Target, a HesB/YadR/YfhF-family protein from Caldalkalibacillus (possibly a single domain): MILHVQLEERAKNWLVSKGKMLTVQLLKARGCCGGGPMELTTRLGEPDDPQRFKEIQVDDLRIFVPYHIEQFLKEDELQLKLWGLGPFKSIVVANRVDLF

Starting nanobody: DVQLVESGGGVVQPGGSLRLSCVASGYTSSDYIVGWYRQAPGKEREKVAHIFWDGSTMYADSAKGRFTISRDESKNTVYLQMNSLRPEDTAAYYCRAVNKYDLRSYWGQGTLVTVSS

Predicted starting complex, target first:
């Protein structure tokens, strides 16, 4: 099944300014805005272990997602939105499910 | 490939205890989340407890205070200690491992727990 990426226009514009590459991954929450101890989140750039990720192109942006991400999403699509203020902006997975 | 084998299920009276074991092969604990799920007859499979690659744990509300998940790295085994068992804990219990990078899931075949007089 092909995963569809819904990238909010604010997030798209922000990511262009930050190098056009985004990795979605499961990480331990770090900040005030992360929620629980483990969450599906994002970081700028390529993954450290690229063979466990698939690349999806959105316009000229490169989005790297775990191969088996679908079970962590409420729908058959990945919804990415820009969140935060000033220098503390990040892209979040808006439609994640709580599986842990 | 990861393989998981559960054991330790059985029949126990209310208030009793059981310890479930999940022996894993083909995995490195630092790369996986391991958890226990259960499915009672006529109900959907539900989460029970998880232990993460850094050793942190999470519990479903139904398990808090009664169940403890733990890991013995030398034996590649994850345990679920179940105390103060109730008839509503009767279910098939399944071990699950999820790779933290590609999110692939692996399941064991399950072990049956029956709590009755």
């Amino acid at each position: 099944m092909i995963l569809h990426v819904q990238l909010e226009e604010r997030a798209k514009n922000w990511l262009v300014s930050k190098g056009k590459m985004l990795t979605v991954q499961l990480l331990k929450a770090r900040g005030c805005c992360g929620g629980g101890p483990m969450e599906l989140t994002t970081r700028l750039g390529e993954p450290d272990d690229p063979q466990r990720f698939k690349e999806i192109q959105v316009d000229d942006l490169r989005i790297f997602v775990p191969y088996h991400i679908e079970q962590f999403l409420k729908e058959d699509e990945l919804q990415l939105k820009l969140w935060g203020l000033g220098p503390f902006k990040s892209i979040v997975v808006a439609n994640r499910v709580d599986l842990f | 490939d990861v393989q998981l084998v559960e054991s330790g299920g059985g029949v126990v009276q209310p208030g009793g205890s059981l310890r479930l074991s999940c022996v894993a092969s083909g995995y490195t604990s630092s790369d996986y989340i391991v958890g226990w799920y259960r499915q009672a007859p006529g109900k959907e499979r539900e989460k029970v407890a998880h232990i993460f690659w850094d050793g942190s744990t999470m519990y479903a509300d139904s398990a808090k205070g009664r169940f403890t998940i733990s890991r013995d790295e030398s034996k590649n085994t994850v345990y679920l200690q179940m105390n103060s068992l109730r008839p509503e804990d009767t279910a098939a219990y399944y071990c699950r491992a999820v790779n933290k990078y590609d999110l692939r899931s692996y399941w064991g075949q399950g072990t049956l727990v029956t709590v009755s007089s």

The site has a hydrophobic stretch, formed by the target's Leu26, Met38, Pro66, Ile69, Phe72 and terminal Phe100, together with the polar Lys28, Arg52, His68, Gln71 and Asp98. The nanobody covers it with all three CDRs and part of its framework. Numbering is sequential along each chain, without an antibody scheme. All structures and outcomes here are computed predictions, and none comes from an assay.

## Mutant 1

F52Y+L103V+S105L is predicted to be severely damaging. In the starting nanobody, Phe52 rests on the target's Met38 and Phe100, Leu103 lies among Leu26, Pro66, His68, Ile69 and Phe72, and Ser105 hydrogen-bonds to Gln71. Valine shortens a central side chain and leucine removes a hydroxyl, but with no reliable pose the blame cannot be divided.

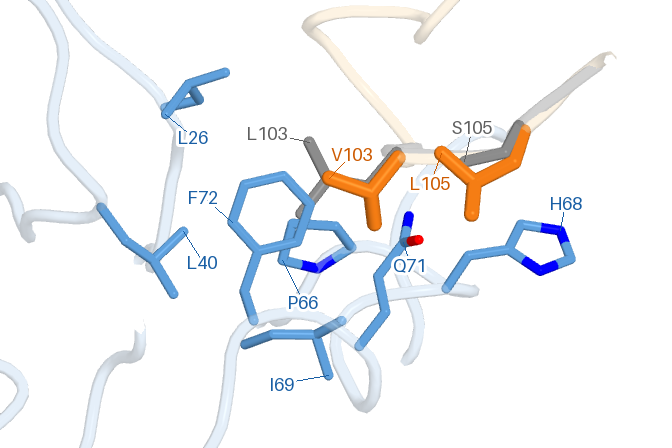
L103V and S105L on the earlier pose near target Leu26, Gln71 and Phe72, with old side chains gray, new ones orange and target residues blue. The close-ups each come from a single predicted structure, whose polar contacts are dashed; the text counts only contacts that most of the models share.

## Mutant 2

With M58E+L103M, the modelled interface improves. In CDR3, Met103 gives up leucine's contact with the target's His68 and a backbone hydrogen bond to Gln71, but reaches Leu40. In CDR2, Glu58 only grazes the target, where methionine lay against Pro37 and Phe100. The binder's Arg96 also trades a hydrogen bond to Gln71 for packing on Phe72.

A longer, flexible chain at 103 plausibly fills the hydrophobic patch better, though neither change is tested alone. Both are carried forward.

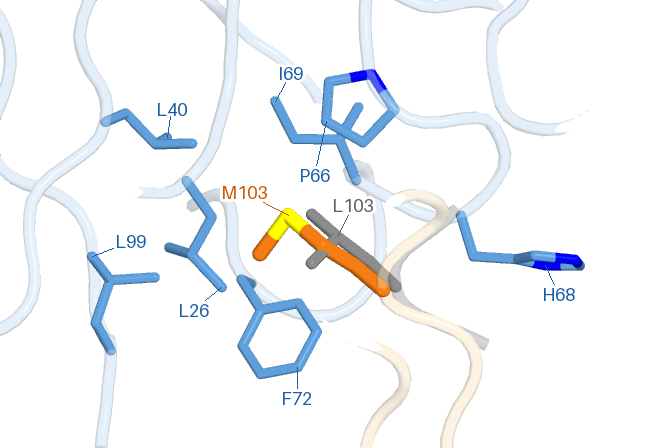
L103M among target Leu26, Leu40, Pro66, Ile69 and Phe72.

## Mutant 3

I33V+N99D+K100I is predicted to be tolerated, with no clear gain or loss. In CDR1, Val33 retains isoleucine's contact with the target's Phe100. In CDR3, Asp99 forms a salt bridge to the target's Arg52, while Ile100, like the lysine it replaces, only brushes Leu26. The binder's Trp53 gains contact with Lys28, and its Lys47 loses a hydrogen bond to the target's Leu99 backbone. The best design so far is unchanged.

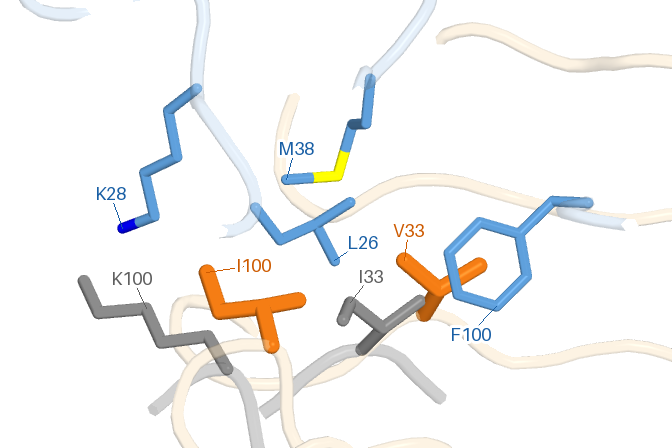
I33V and K100I beside target Leu26, Lys28, Met38 and Phe100.

## Mutant 4

I33V+W53K+K100I is expected to be a stronger binder. In CDR2, Trp53 lay on the target's Met38, whereas Lys53 makes no lasting contact. The binder's Ile100 now settles against Leu26 and Met38, and Val33 stays on the target's Phe100.

Removing the bulky indole may let isoleucine reach this greasy surface, although the comparison with mutant 3 also involves position 99. This becomes the best design so far.

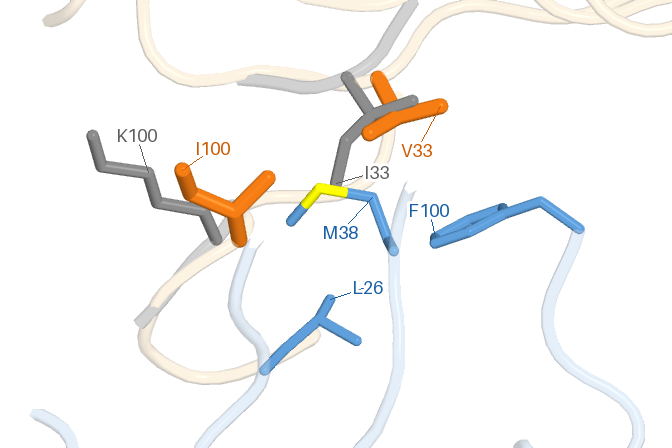
I33V and K100I with target Leu26, Met38 and Phe100.

## Mutant 5

The predicted effect of I100T+M103L is strongly negative. The binder's Thr100 still touches the target's Leu26 and Met38, but offers them a smaller, more polar side chain. Leu103 recovers its original contacts and loses the target's Leu40. Either change could weaken hydrophobic packing, and restored hydrogen bonds to the target's Gln71 evidently do not compensate.

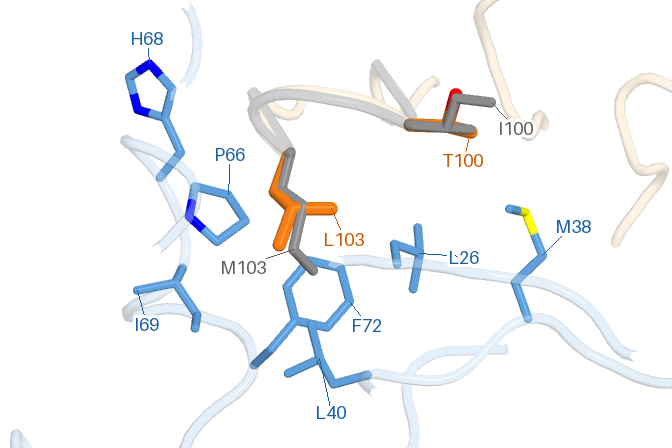
I100T and M103L against target Leu26, Met38, Leu40 and Phe72.

## Mutant 6

F52I+E58A+R96S is computed to be highly unfavorable, and its placement is uncertain. All three binder side chains shrink. Phe52 covered the target's Pro37, Met38 and Phe100, Glu58 touched Pro37, and Arg96 lay against Phe72. Lost packing surface is a likely cause.

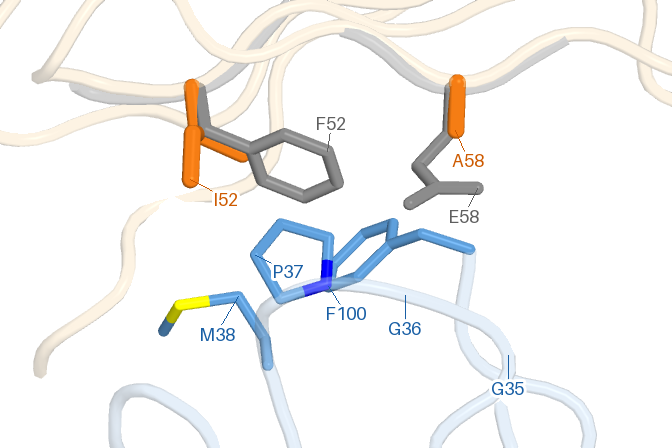
F52I and E58A overlaid on the earlier pose near target Pro37, Met38 and Phe100.

## Mutant 7

With V33F alone, the modelled interface deteriorates sharply, leaving no dependable pose. The binder's Val33 sits against the target's Phe100, which is also enclosed by the binder's His50, Phe52 and Val98. Valine and isoleucine both fit here, so a second aromatic ring probably overfills the space.

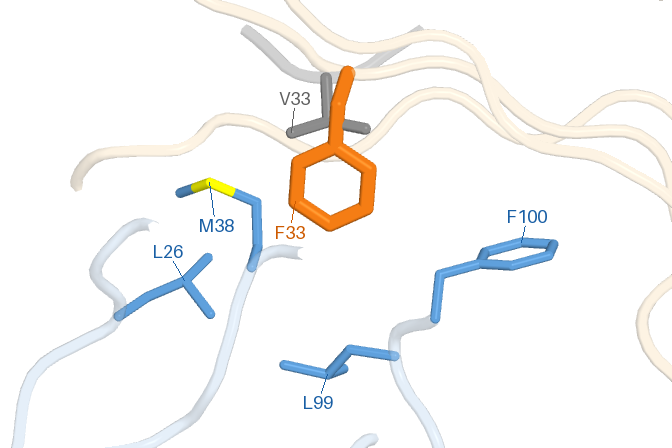
V33F near target Leu26, Met38, Leu99 and Phe100.

## Mutant 8

D102Q is expected to be a much weaker binder, with no convincing placement. Asp102 in CDR3 forms a salt bridge to the target's Arg52 and a backbone-to-backbone hydrogen bond with His68. Glutamine is neutral and longer, so it forfeits the ion pair and may also disturb the backbone pairing.

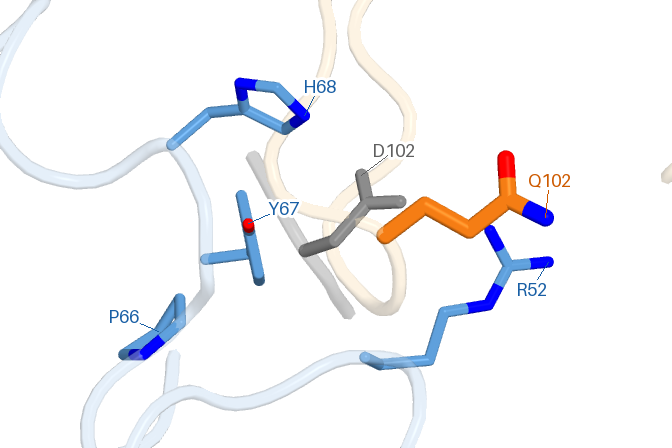
D102Q set on the earlier pose beside target Arg52 and His68.

## Mutant 9

V33I+S56R+R104K is computed to be very unfavorable, and the complex cannot be modelled with confidence. The binder's Ser56 only skimmed the target's Pro37, while Arg104 lay on His68. Ile33 was accommodated in earlier designs, which shifts suspicion toward the large new arginine or the lost guanidinium at 104.

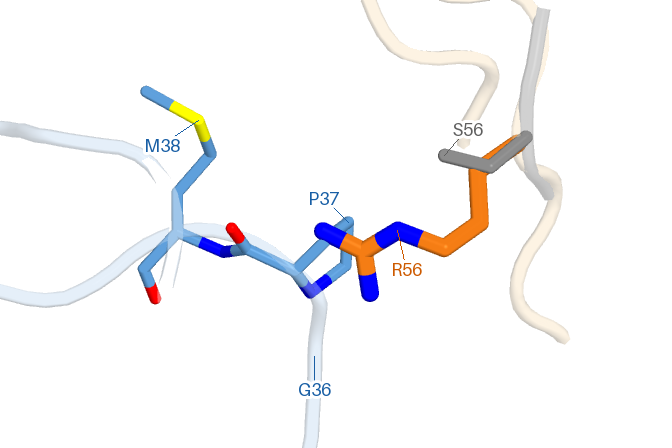
S56R superposed on the earlier pose near target Gly36, Pro37 and Met38.

## Mutant 10

S56L by itself is predicted to be severely damaging, and no trustworthy pose emerges. The binder's Ser56 hardly touches the target's Pro37, so its contacts do not explain this. A small polar residue may help the CDR2 turn keep its shape.

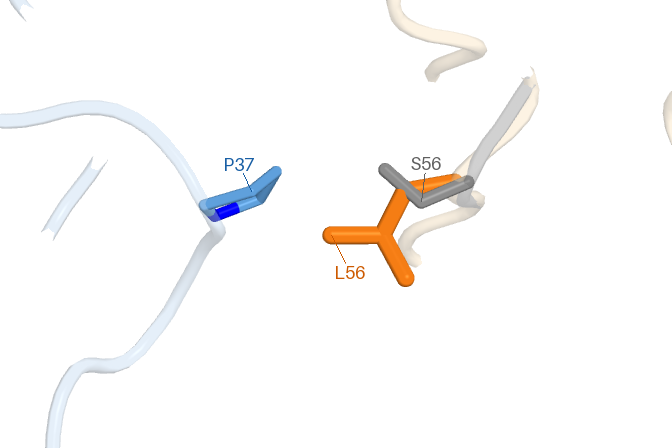
S56L placed on the earlier pose next to target Pro37.

## Mutant 11

For R96K+Y101F+D102G, the predicted effect is strongly negative, and the binding mode is unresolved. In CDR3, Arg96 contacted the target's Phe72, and Tyr101 leaned on Arg52. Those two changes are conservative, whereas glycine removes Asp102's salt bridge and loosens the backbone, making it the likeliest cause.

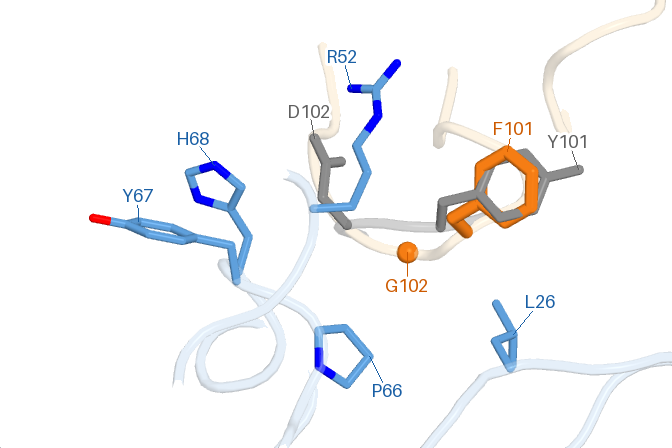
Y101F and D102G laid on the earlier pose near target Arg52 and His68.

## Mutant 12

N99D is predicted to be advantageous. The binder's Asn99 scarcely met the target's Arg52, but aspartate, nearly the same shape, forms a salt bridge with it. That arginine now has two carboxylate partners, Asp99 and Asp102.

The same change was part of mutant 3, which showed no net gain, so its value may depend on the surrounding residues. This is now the best design so far.

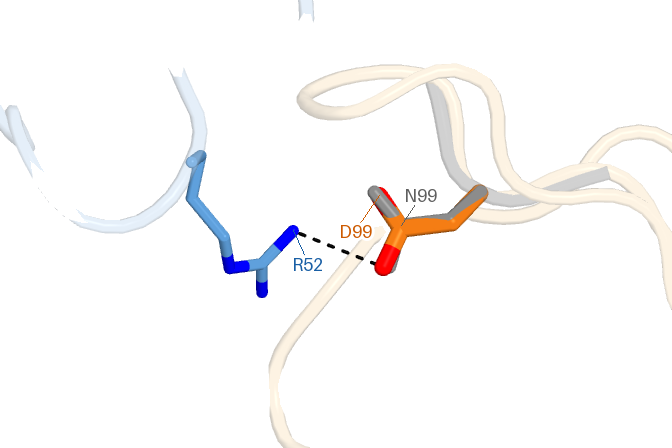
N99D beside target Arg52.

## Mutant 13

The modelled interface deteriorates badly with V33H+S56N+D102S, and the pose is unreliable. Histidine brings a ring into the binder's snug position 33, and serine cannot replace Asp102's ion pair with the target's Arg52. Ser56 had no stable contact to lose. All three positions have already proved sensitive on their own.

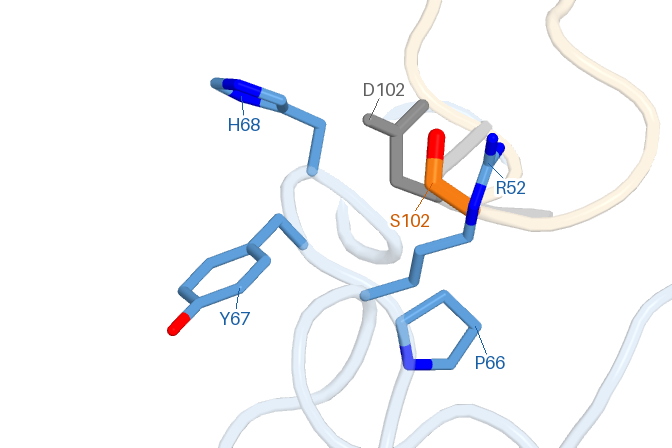
D102S near target Arg52, Pro66, Tyr67 and His68.

## Mutant 14

Y101W+D102E is computed to be highly unfavorable, with no credible pose. Both binder positions faced the target's Arg52, and both side chains grow. Glutamate keeps the charge, so either aspartate's short reach matters, or tryptophan does not fit, or both.

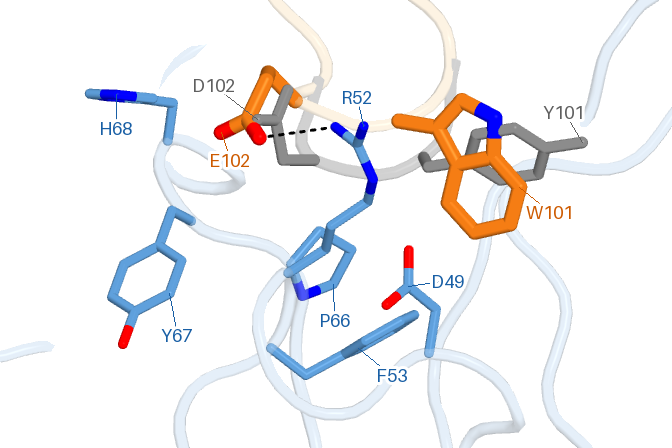
Y101W and D102E around target Asp49, Arg52, Phe53 and His68.

## Mutant 15

F52Q+E58Y+M103W is expected to be a far weaker binder, and its position on the target is unclear. Glutamine replaces the binder ring that covered the target's Met38 and Phe100, while tryptophan may be too broad for the space Met103 fills between Leu26, Leu40 and Ile69. Glu58 made only a glancing contact.

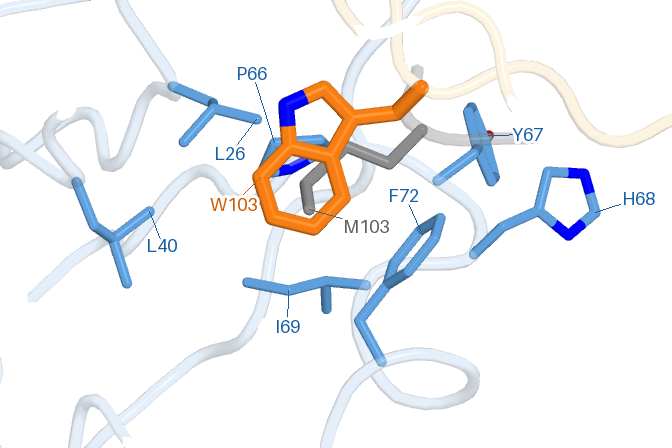
M103W among target Leu26, Leu40, Pro66, Ile69 and Phe72.

## Mutant 16

S30G+D99N+M103L is predicted to be very damaging. The target's Arg52 loses both a hydrogen bond from Ser30 in CDR1 and the salt bridge from Asp99, and Leu103 again falls short of the target's Leu40. Reversing N99D presumably accounts for part of the loss, but the other shares are unknown.

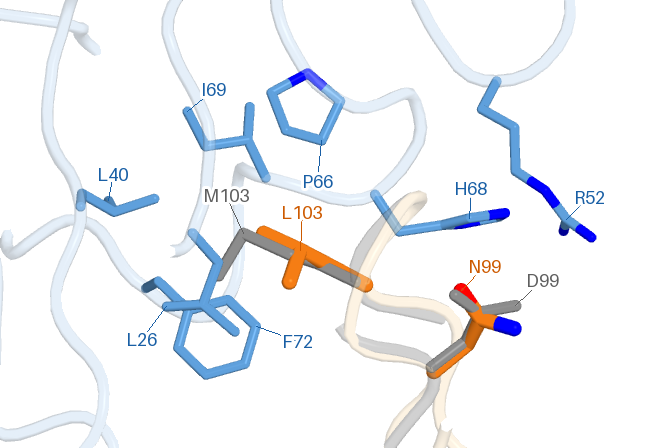
D99N and M103L with target Leu26, Leu40, Arg52 and Phe72.

## Mutant 17

S56T+D99F+D102Y has a strongly negative predicted effect and yields no secure pose. Bulky aromatics replace both binder carboxylates that held the target's Arg52, which could well be enough to explain it. The contribution of Thr56, at a position with no steady contact, cannot be separated.

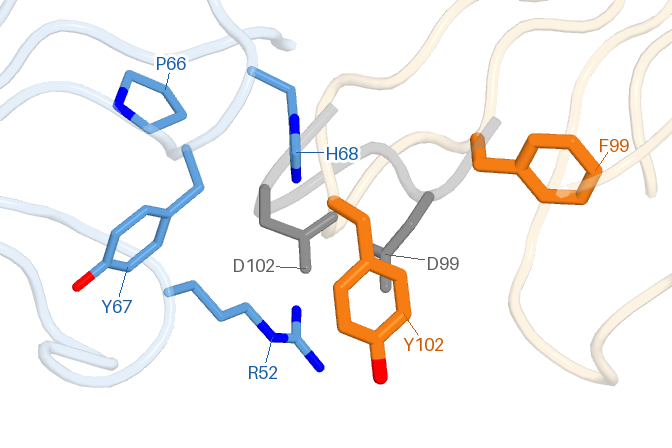
D99F and D102Y near target Arg52, Tyr67 and His68.

## Mutant 18

With R96M+Y101I, the modelled interface deteriorates greatly, and the nanobody shifts. Its Met96 meets the target's Phe100 instead of Phe72, and Ile101 touches Phe53 as well as Arg52. Meanwhile, the binder's Lys47 loses its salt bridge to the target's Asp98, and Phe52 leaves Pro37 and Phe100. The new hydrophobic contacts seem to come at the expense of established ones.

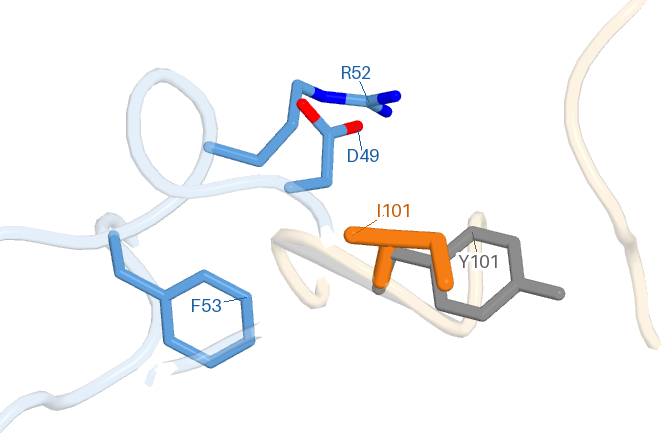
Y101I beside target Asp49, Arg52 and Phe53.

## Mutant 19

Y101E+S105Y is computed to be very unfavorable, and no pose can be trusted. Glutamate might seem a natural partner for the target's Arg52, but it removes the ring that lay against that residue and crowds another acid between the binder's Asp99 and Asp102. Tyrosine at 105 is probably too large to preserve serine's hydrogen bond to the target's Gln71.

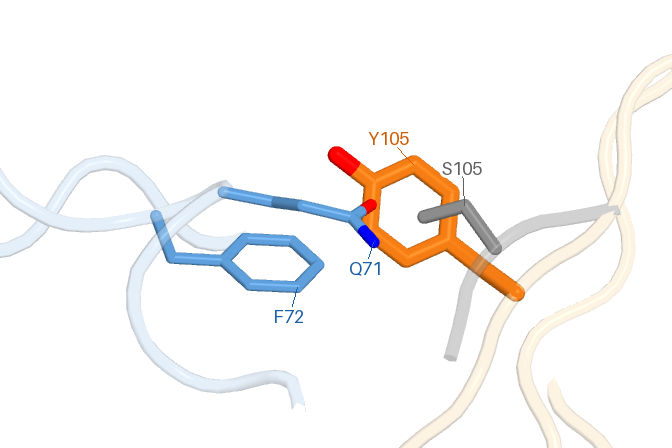
S105Y mapped onto the earlier pose near target Gln71 and Phe72.

## The final design and what the target favors

The best design overall is mutant 12, which carries I33V+W53K+M58E+N99D+K100I+L103M. It is expected to be a much stronger binder than the starting nanobody, and its interface is modelled with confidence.

Final nanobody: DVQLVESGGGVVQPGGSLRLSCVASGYTSSDYVVGWYRQAPGKEREKVAHIFKDGSTEYADSAKGRFTISRDESKNTVYLQMNSLRPEDTAAYYCRAVDIYDMRSYWGQGTLVTVSS

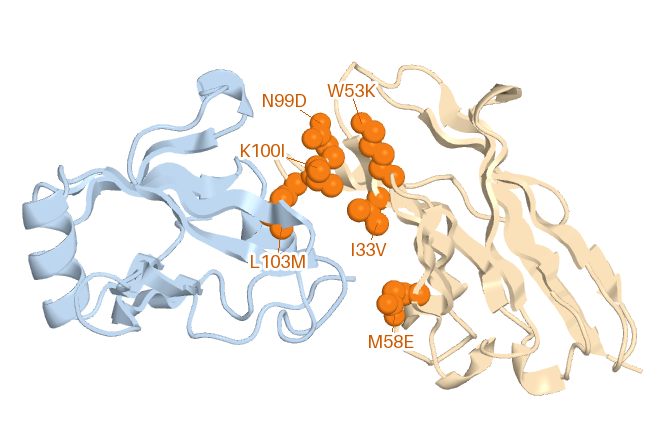
The whole final complex, with the target pale blue, the binder pale orange and side chains that differ from the start as orange spheres.

The predictions favor hydrophobic side chains of well-matched size. The binder's Met103 reaches into the patch formed by the target's Leu26, Leu40, Pro66, Ile69 and Phe72, and Ile100 covers Leu26 and Met38, perhaps helped by the removal of Trp53. The target's Phe100 is best enclosed by a small aliphatic residue at binder position 33, together with His50, Phe52 and Val98.

They also favor concentrated polar support for the target's Arg52, with short carboxylates at binder positions 99 and 102, a hydrogen bond from Ser30 and Tyr101 alongside. Around the edge, the binder's Lys47 pairs with Asp98, Asp54 with Lys28 and Ser105 with Gln71, while Arg96 and Arg104 rest on Phe72 and His68.

The clearest things to avoid, each predicted to be damaging alone, are phenylalanine at 33, leucine at 56 and glutamine at 102. Every mutant that replaces the binder's Phe52, Arg96, Tyr101 or Met103 also fares much worse, but always alongside other changes, so the case for keeping each of those is less direct.